The target is a bacterial protein related to HPr, the phosphoryl carrier of the phosphotransferase system. The site lies mainly on its beta strands, where exposed hydrophobic side chains sit beside a cluster of charged ones.

Target sequence: MNAEERSAGESTSKPSLVVSEVLVQNKLGIHARPAAMFVKIANRYESDIRVEKDGEEVNGKSIMGVMLLAASKGSKLKITAVGRDAKEAVEALVKLVNTKFGEDS

The binder was a nanobody, which began as: EVQLLESGGGEVQPGGSLRLSCAASGFTFSNYIMSWYRQAPGKQREWVSVITTRGYTFYAESVKGRFTISRDNAKNTLYLQMSSLRAEDTAVYYCVRVSPLDGATVVESNAYWGQGTLVTVKP

Structure prediction before any mutation:
Amino acid sequence: MNAEERSAGESTSKPSLVVSEVLVQNKLGIHARPAAMFVKIANRYESDIRVEKDGEEVNGKSIMGVMLLAASKGSKLKITAVGRDAKEAVEALVKLVNTKFGEDS
Amino acid sequence: EVQLLESGGGEVQPGGSLRLSCAASGFTFSNYIMSWYRQAPGKQREWVSVITTRGYTFYAESVKGRFTISRDNAKNTLYLQMSSLRAEDTAVYYCVRVSPLDGATVVESNAYWGQGTLVTVKP
């Protein structure tokens, strides 16, 4: 176990930076329903969340932003989160994408 | 091979300013999210700032308003402009190329790190 400064007193929150890459696998890609699901999950977390596709970057907490990506099946998404719950946020979003937004195809 | 060469560190008075540079080579710089981390004596490495490929920036609360991260993709160079420096900013500062991973992991364990440049704020 590493010794660490437990009571620094002046410590700020220790935000995490988490970046993950995921493929859109559902047949219809990210249309209104998947976008709403993505944004609903993203808004559960305090972290700032950005989503990038092909050099276009949007606010991951904005339904209009996520829809503007126009991400089709096979699109690579890069999710960047910064905050105290960034790891949990990215894990939840990656799981949503990897489970095809609950769509059968 | 990937190389990240930090420079611009040195000794400075409280309230002073420094500009750190990180010269990158061996990869397509513009395709990577880049970050600064620091490690003060006896402390764990601490995230300072990150800049996305499109130039969107995030900062640790402890440096917000005082530090500015930037990149020049034409020069393959990452910068950190530090101002209003304080004693607690004393640390080795590292340039970091962020590597996205399948599944969420902590960036520190899977990033490519430079050698670091020392910033000392006296007294």
């Amino acid at each position: 176990m590493n010794a660490e400064e437990r009571s620094a007193g002046e410590s700020t929150s220790k935000p995490s930076l988490v970046v993950s890459e995921v493929l859109v696998q559902n047949k219809l890609g990210i249309h209104a329903r998947p976008a709403a699901m993505f944004v609903k999950i993203a808004n559960r977390y305090e972290s700032d969340i950005r989503v990038e596709k092909d050099g276009e970057e949007v606010n991951g907490k904005s339904i209009m932003g996520v829809m503007l990506l126009a991400a089709s099946k096979g699109s690579k998404l890069k999710i960047t989160a910064v905050g105290r719950d960034a790891k949990e946020a990215v894990e939840a979003l990656v799981k949503l994408v990897n489970t095809k937004f609950g769509e059968d195809s | 091979e990937v190389q990240l060469l930090e420079s611009g560190g040195g000794e400075v008075q409280p309230g002073g300013s420094l500009r750190l540079s990180c010269a990158a080579s061996g990869f397509t710089f513009s395709n990577y999210i880049m970050s600064w981390y620091r490690q003060a004596p006896g402390k764990q490495r601490e995230w300072v700032s990150v800049i996305t490929t499109r130039g969107y920036t995030f900062y640790a609360e402890s440096v917000k308003g005082r530090f500015t991260i930037s990149r020049d993709n034409a020069k393959n160079t990452l910068y950190l402009q530090m101002s209003s420096l304080r004693a607690e900013d004393t640390a080795v500062y590292y340039c970091v190329r962020v590597s996205p991973l399948d599944g969420a992991t902590v960036v520190e364990s899977n990033a490519y790190w430079g050698q670091g440049t020392l910033v000392t704020v006296k007294p």

All structures and binding effects described here were computed rather than measured. Residues are numbered sequentially along each chain, not by an antibody scheme. Each design was made from, and compared with, the parent sequence, meaning the best one up to that point.

## Design 1: V98Y

In the binder's CDR3 loop, V98 rested against target V19. Replacing it with tyrosine was predicted to be deleterious. No reliable pose emerged, though a ring may simply be too large for the space valine filled.

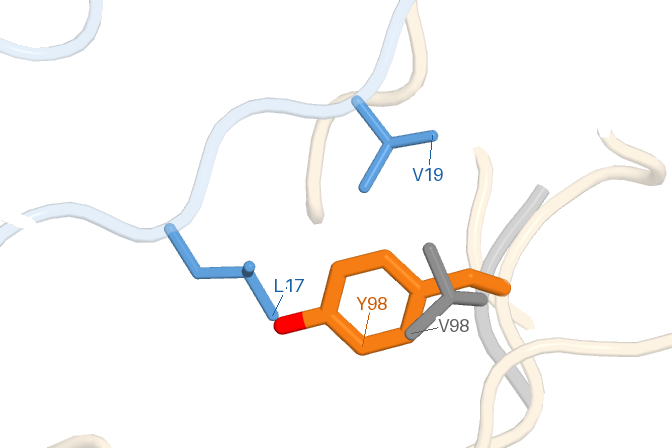
V98Y laid onto the parent pose, with the old side chain gray, the new one orange, and target L17 and V19 blue. Only one of the repeated predictions is pictured each time, with dashes for its possible hydrogen bonds; the discussion ignores those that don't recur across predictions.

## Design 2: D102L

D102 in CDR3 only grazed target S20 and E21. Leucine was predicted to strengthen binding and was carried forward. It packed against target E21 and V22, while binder V107 gained contact with target V19. The replacement probably both buried nonpolar surface and removed a negative charge near a glutamate.

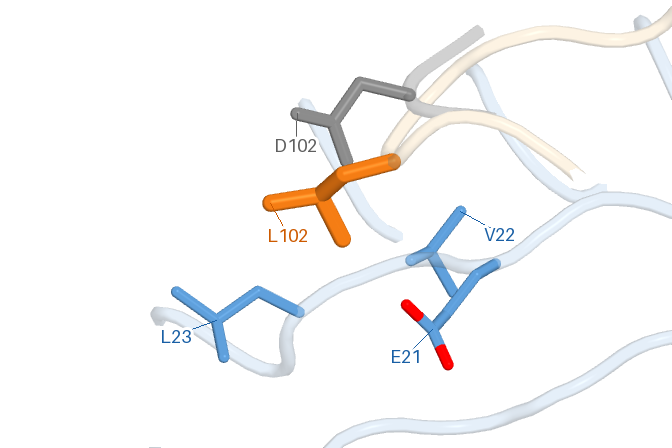
D102L beside target E21, V22 and L23.

## Design 3: S35L/P100Y/A104N

S35 in CDR1 brushed target L17. In CDR3, P100 lay against target V19 and S20, and A104 made a backbone hydrogen bond with that serine. Together, the replacements were expected to hurt. The complex could not be modelled confidently, leaving the cause unresolved.

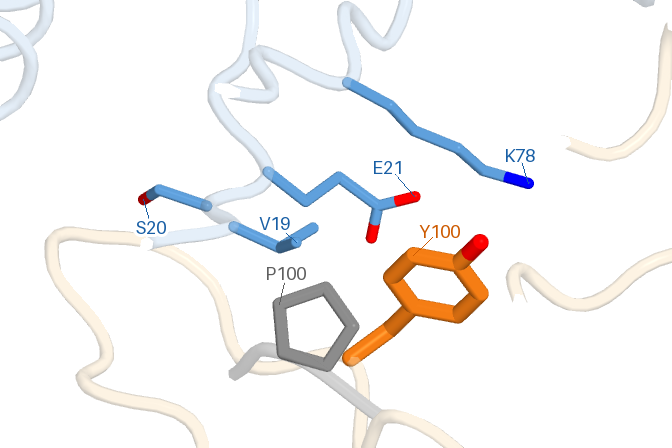
P100Y near target V19, S20, E21 and K78.

## Design 4: A111G

A111 in CDR3 had no consistent target contact. Glycine was predicted to be neutral and was not kept. It made no steady contact either, suggesting that the lost methyl group had contributed little.

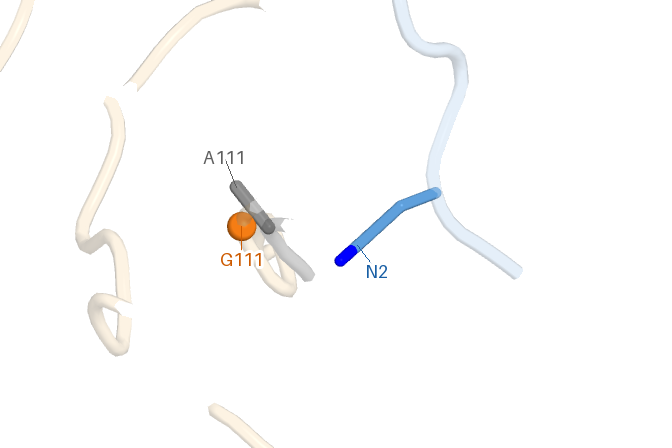
A111G with target N2.

## Design 5: T53H/P100Y/S109Y

T53 in CDR2 hydrogen-bonded to target E52, binder P100 sat against target V19 and S20, and S109 in CDR3 had no regular partner. This combination was computed to be strongly unfavorable. It gave no trustworthy pose, and the effects of the individual replacements could not be separated.

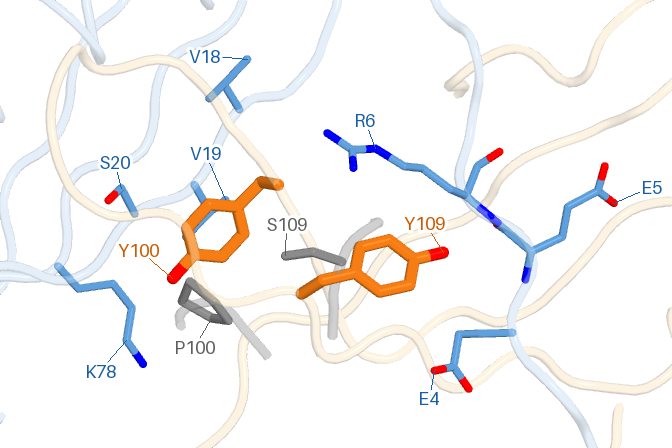
P100Y/S109Y laid onto the parent pose, with target residues including V18, V19, S20 and K78.

## Design 6: Y56H/L102D/T105V

Y56 in CDR2 leaned on target R50, while in CDR3, L102 touched target E21 and V22, and T105 met target E91. Replacing all three was predicted to weaken binding greatly. The pose was uncertain, but restoring the less favorable aspartate at binder position 102 probably contributed.

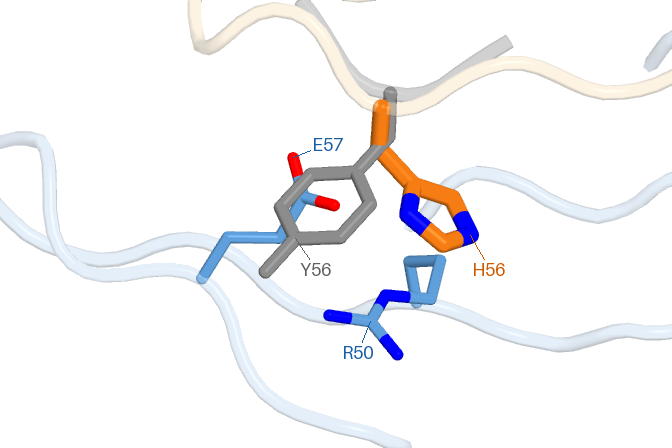
Y56H near target R50 and E57.

## Design 7: I33A/S99T/L101R

I33 in CDR1 packed against target V19 and K78. In CDR3, S99 lacked a steady contact and L101 skimmed target S20 and E21. The set was expected to hurt badly. Alanine may have sacrificed useful packing, although without a dependable pose or separate variants this remains a guess.

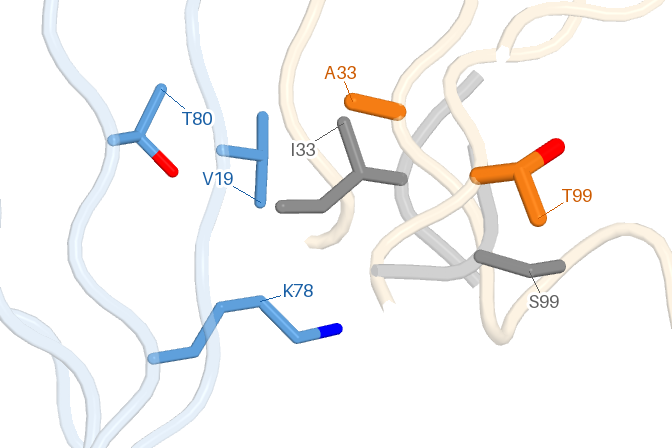
I33A/S99T near target V19, K78 and T80.

## Design 8: Y56T

The ring of binder Y56 lay against target R50. Threonine was computed to be favorable and entered the parent sequence. It hydrogen-bonded to target E57, the pose shifted, and binder V107 lost its contact with target V19. A short side chain with a hydroxyl appears well suited to reaching that carboxylate.

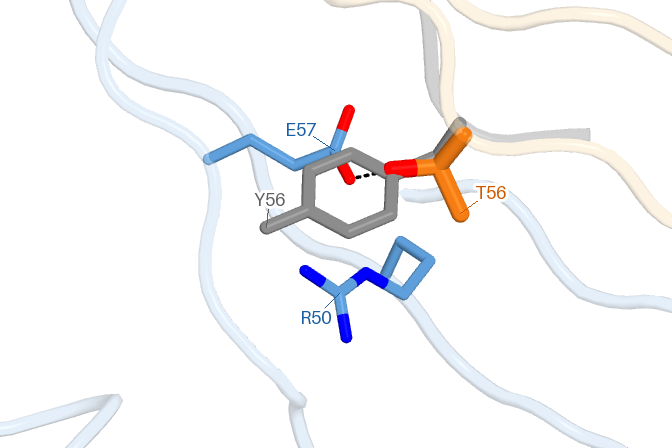
Y56T with target R50 and E57.

## Design 9: L101V

Binder L101 made only glancing contact with target E21. The replacement was predicted to be beneficial and was retained. Valine touched the glutamate just as lightly, and binder I33 lost its packing with target V19, so the contacts do not explain the gain.

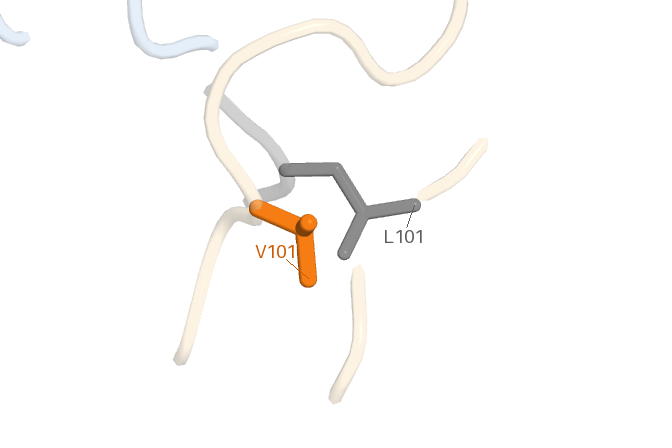
L101V, with no target residue close enough to draw.

## Design 10: T53N

Binder T53 formed a hydrogen bond with target E52. Asparagine here was predicted to weaken binding. It merely brushed target E52 and K78, and although binder I33 regained contact with target V19, the missing hydrogen bond probably mattered more. One polar side chain cannot always reproduce another's geometry.

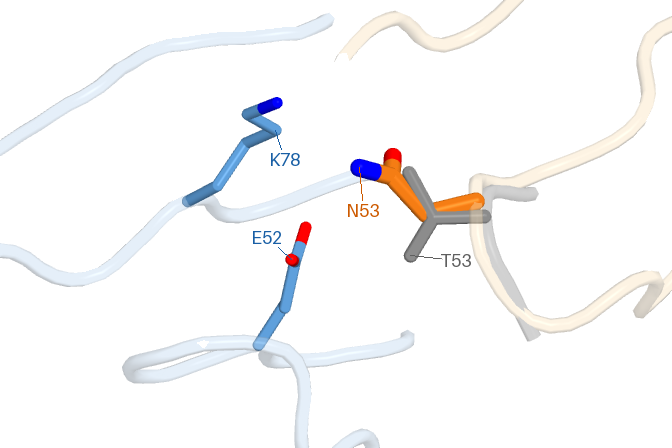
T53N beside target E52 and K78.

## Design 11: R54G

R54 in CDR2 hydrogen-bonded to the backbone of target G55 and lay along target E57. The change to glycine was computed to be unfavorable. Only a faint contact with the glutamate survived. Losing the side chain's interactions is the likely cause, perhaps compounded by a floppier loop.

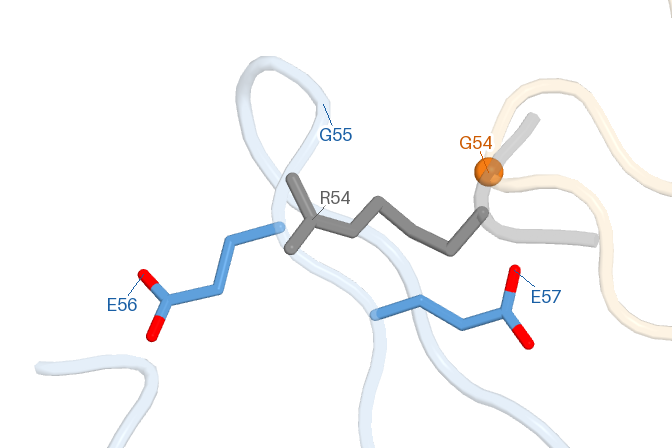
R54G near target G55, E56 and E57.

## Design 12: I33Y/S99D/S109G

Binder I33 touched target K78, while binder S99 and S109 had no stable partners. These replacements were predicted to be deleterious overall. The tyrosine packed against target E52 and K78 and hydrogen-bonded to that glutamate, but binder T53 lost its own bond to it. Binder D99 and G109 stayed unengaged, and T105 gained contact with target E91. Competition for target E52 may have been costly, though changes within CDR3 could also be responsible.

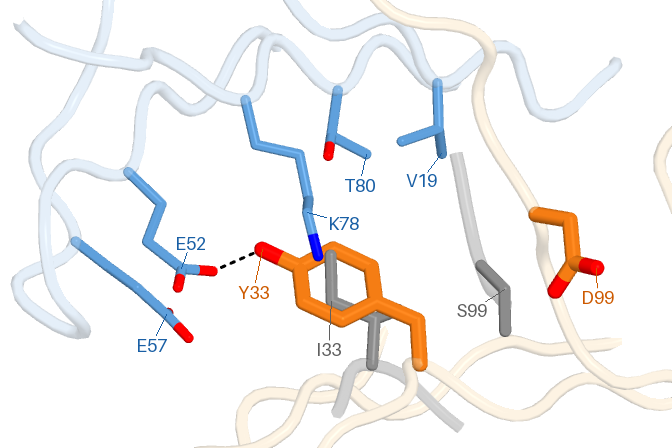
I33Y/S99D with target V19, E52, E57, K78 and T80.

## Design 13: P100K

Binder P100 nestled among target V19, S20, E21 and K78. Lysine was expected to hurt severely. No convincing pose was found, but a flexible, positive side chain plausibly suits neither the nonpolar surface of target V19 nor the like charge of target K78.

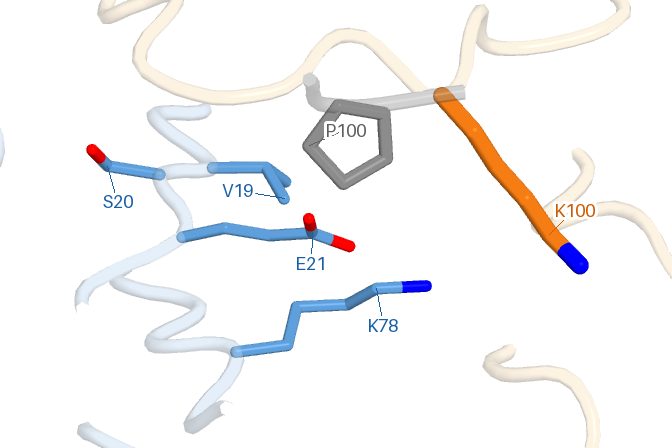
P100K near target V19, S20, E21 and K78.

## Design 14: N31A

N31 in CDR1 scarcely reached target K78. Alanine was predicted to leave binding about the same, so the parent sequence stood. The contact remained marginal, consistent with a position on the rim of the interface.

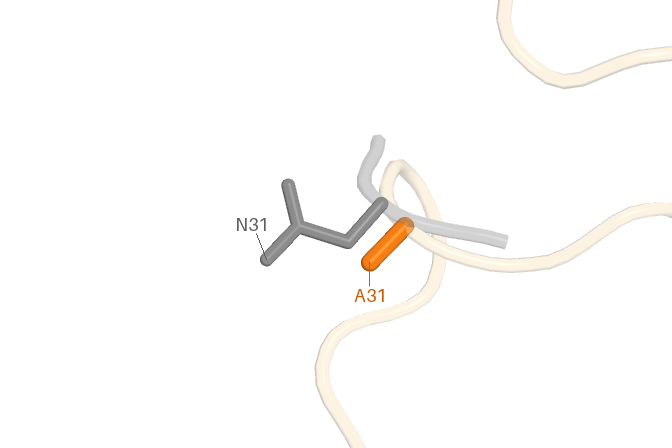
N31A, with no target residue near enough to show.

## Design 15: T53R/P100Y/A111W

Binder T53 hydrogen-bonded to target E52, binder P100 contacted target V19, S20, E21 and K78, and binder A111 had no steady partner. The combination was expected to help and became the parent sequence.

The arginine formed a salt bridge with target E52. The tyrosine packed against target V19, S20 and K78 and hydrogen-bonded to T80, while the tryptophan covered target L17 and V19. Binder I33 traded target K78 for T80. Charge pairing and added hydrophobic burial could both have contributed, but no replacement was isolated. P100Y had also appeared in unfavorable designs 3 and 5, so either its companions there were responsible or its value depends on context.

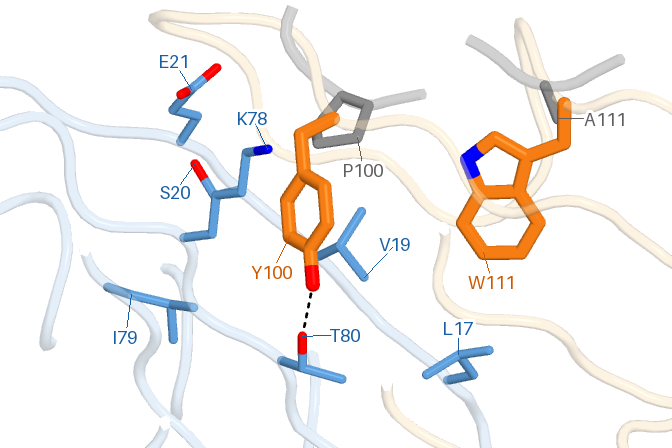
P100Y/A111W with target residues including L17, V19, S20, K78 and T80.

## Design 16: S35V

Binder S35 lightly touched target L17. Valine was computed to be unfavorable. It packed against that leucine, but binder framework residue W47 lost the same contact and met target S16 instead. The new contact seems to have displaced a more valuable one.

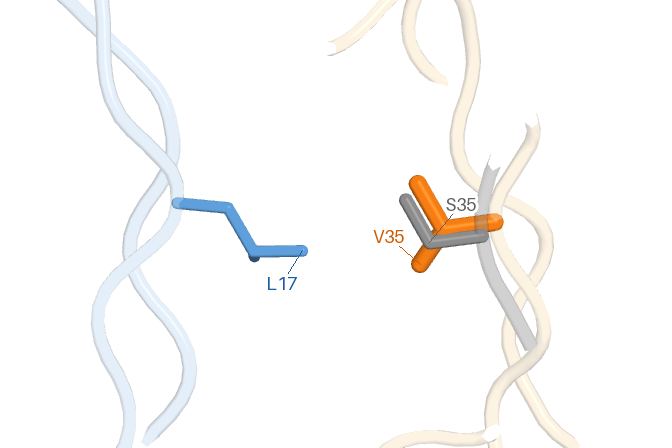
S35V beside target L17.

## Design 17: R54Y/F58Q/V106M

Binder R54 engaged target E57 and the G55 backbone, while F58 in CDR2 lay across target D48, R50 and V82. V106 in CDR3 paired backbone to backbone with target V19. The three replacements were predicted to weaken binding.

The tyrosine preserved the arginine's contacts, and the methionine kept the backbone bond while adding packing against target V19. The glutamine hydrogen-bonded to target D48 but no longer touched R50. Binder Y100 gained target E21, and binder I33 lost target T80. Removing an aromatic ring from target R50 is one possible cost, though it was not tested alone.

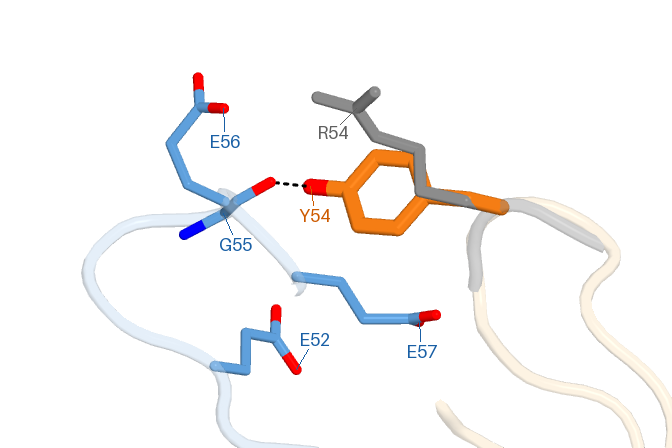
R54Y near target E52, G55, E56 and E57, with the parent binder laid onto the new pose.

## Design 18: R54Y/Y100L/L102K

Binder R54 contacted target G55 and E57, and binder L102 rested on target E21 and V22. Binder Y100 touched target V19, S20 and K78 and hydrogen-bonded to T80. This design was predicted to be highly deleterious. Its placement was unreliable, but leucine lacks tyrosine's hydroxyl, and lysine puts a charge where a nonpolar side chain had been favored, so either could have contributed.

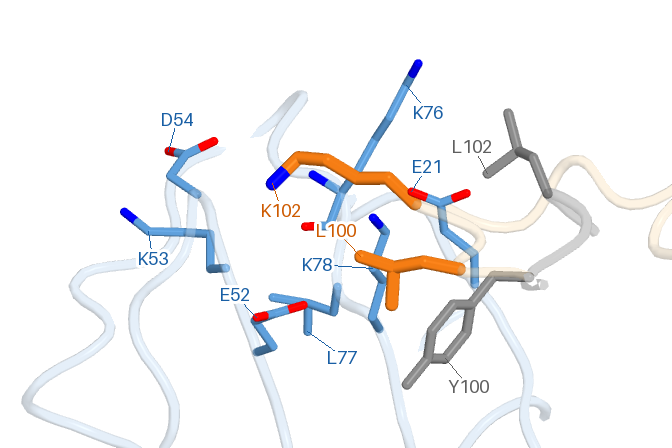
Y100L/L102K laid onto the parent pose, with target residues including E21, E52, K76 and K78.

## Design 19: T52G

T52 in CDR2 both packed against and hydrogen-bonded to target E57. Glycine was expected to hurt. It held no steady contact, while binder R54 lost its packing with target E57 and binder I33 lost target T80. The threonine probably helped position its neighbors as well as supplying its own bond.

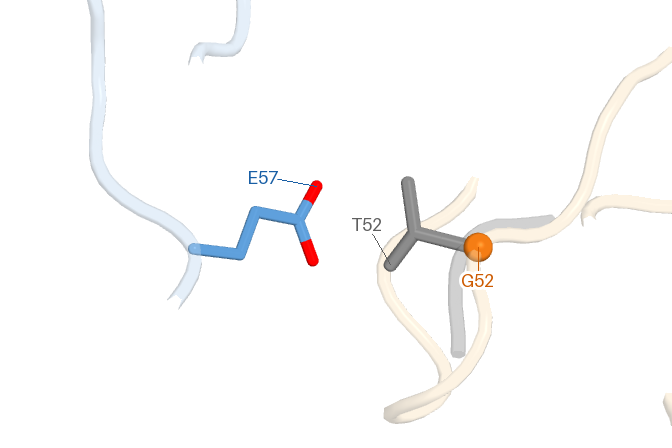
T52G near target E57.

## What the predictions favor

The best sequence was design 15, which carried T53R/Y56T/P100Y/L101V/D102L/A111W relative to the start. It was predicted to bind far better than the starting nanobody, with a confidently modelled interface.

Final sequence: EVQLLESGGGEVQPGGSLRLSCAASGFTFSNYIMSWYRQAPGKQREWVSVITRRGTTFYAESVKGRFTISRDNAKNTLYLQMSSLRAEDTAVYYCVRVSYVLGATVVESNWYWGQGTLVTVKP

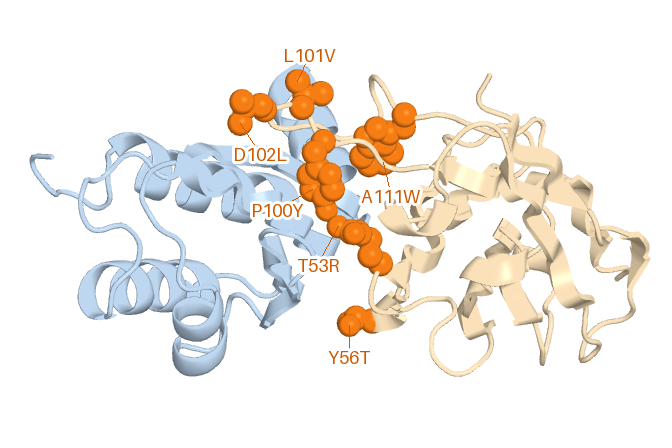
The final complex, with the target pale blue, the binder pale orange, and side chains that differ from the start as orange spheres.

Along the target strand from L17 to V22, the predictions favor hydrophobic cover and backbone pairing. In the binder, that meant a compact valine at 98, leucine rather than aspartate at 102 and, as part of a combination with R53, aromatic rings at 100 and 111. Binder W47 and V50 covered target L17, while binder G103, A104 and V106 made backbone hydrogen bonds to the strand. Valine was preferred at binder position 101 for reasons that remain unclear.

Around target E52 and E57, they favor hydrogen-bond donors and positive charge from CDR2: threonines at 52 and 56 and arginines at 53 and 54, with binder F58 lying over target R50 and V82. They argue against stripping binder positions 52 or 54 to glycine, and against asparagine at 53, tyrosine at 98 or lysine at 100. They also disfavor new contacts that displace existing ones, as valine at 35 appeared to do.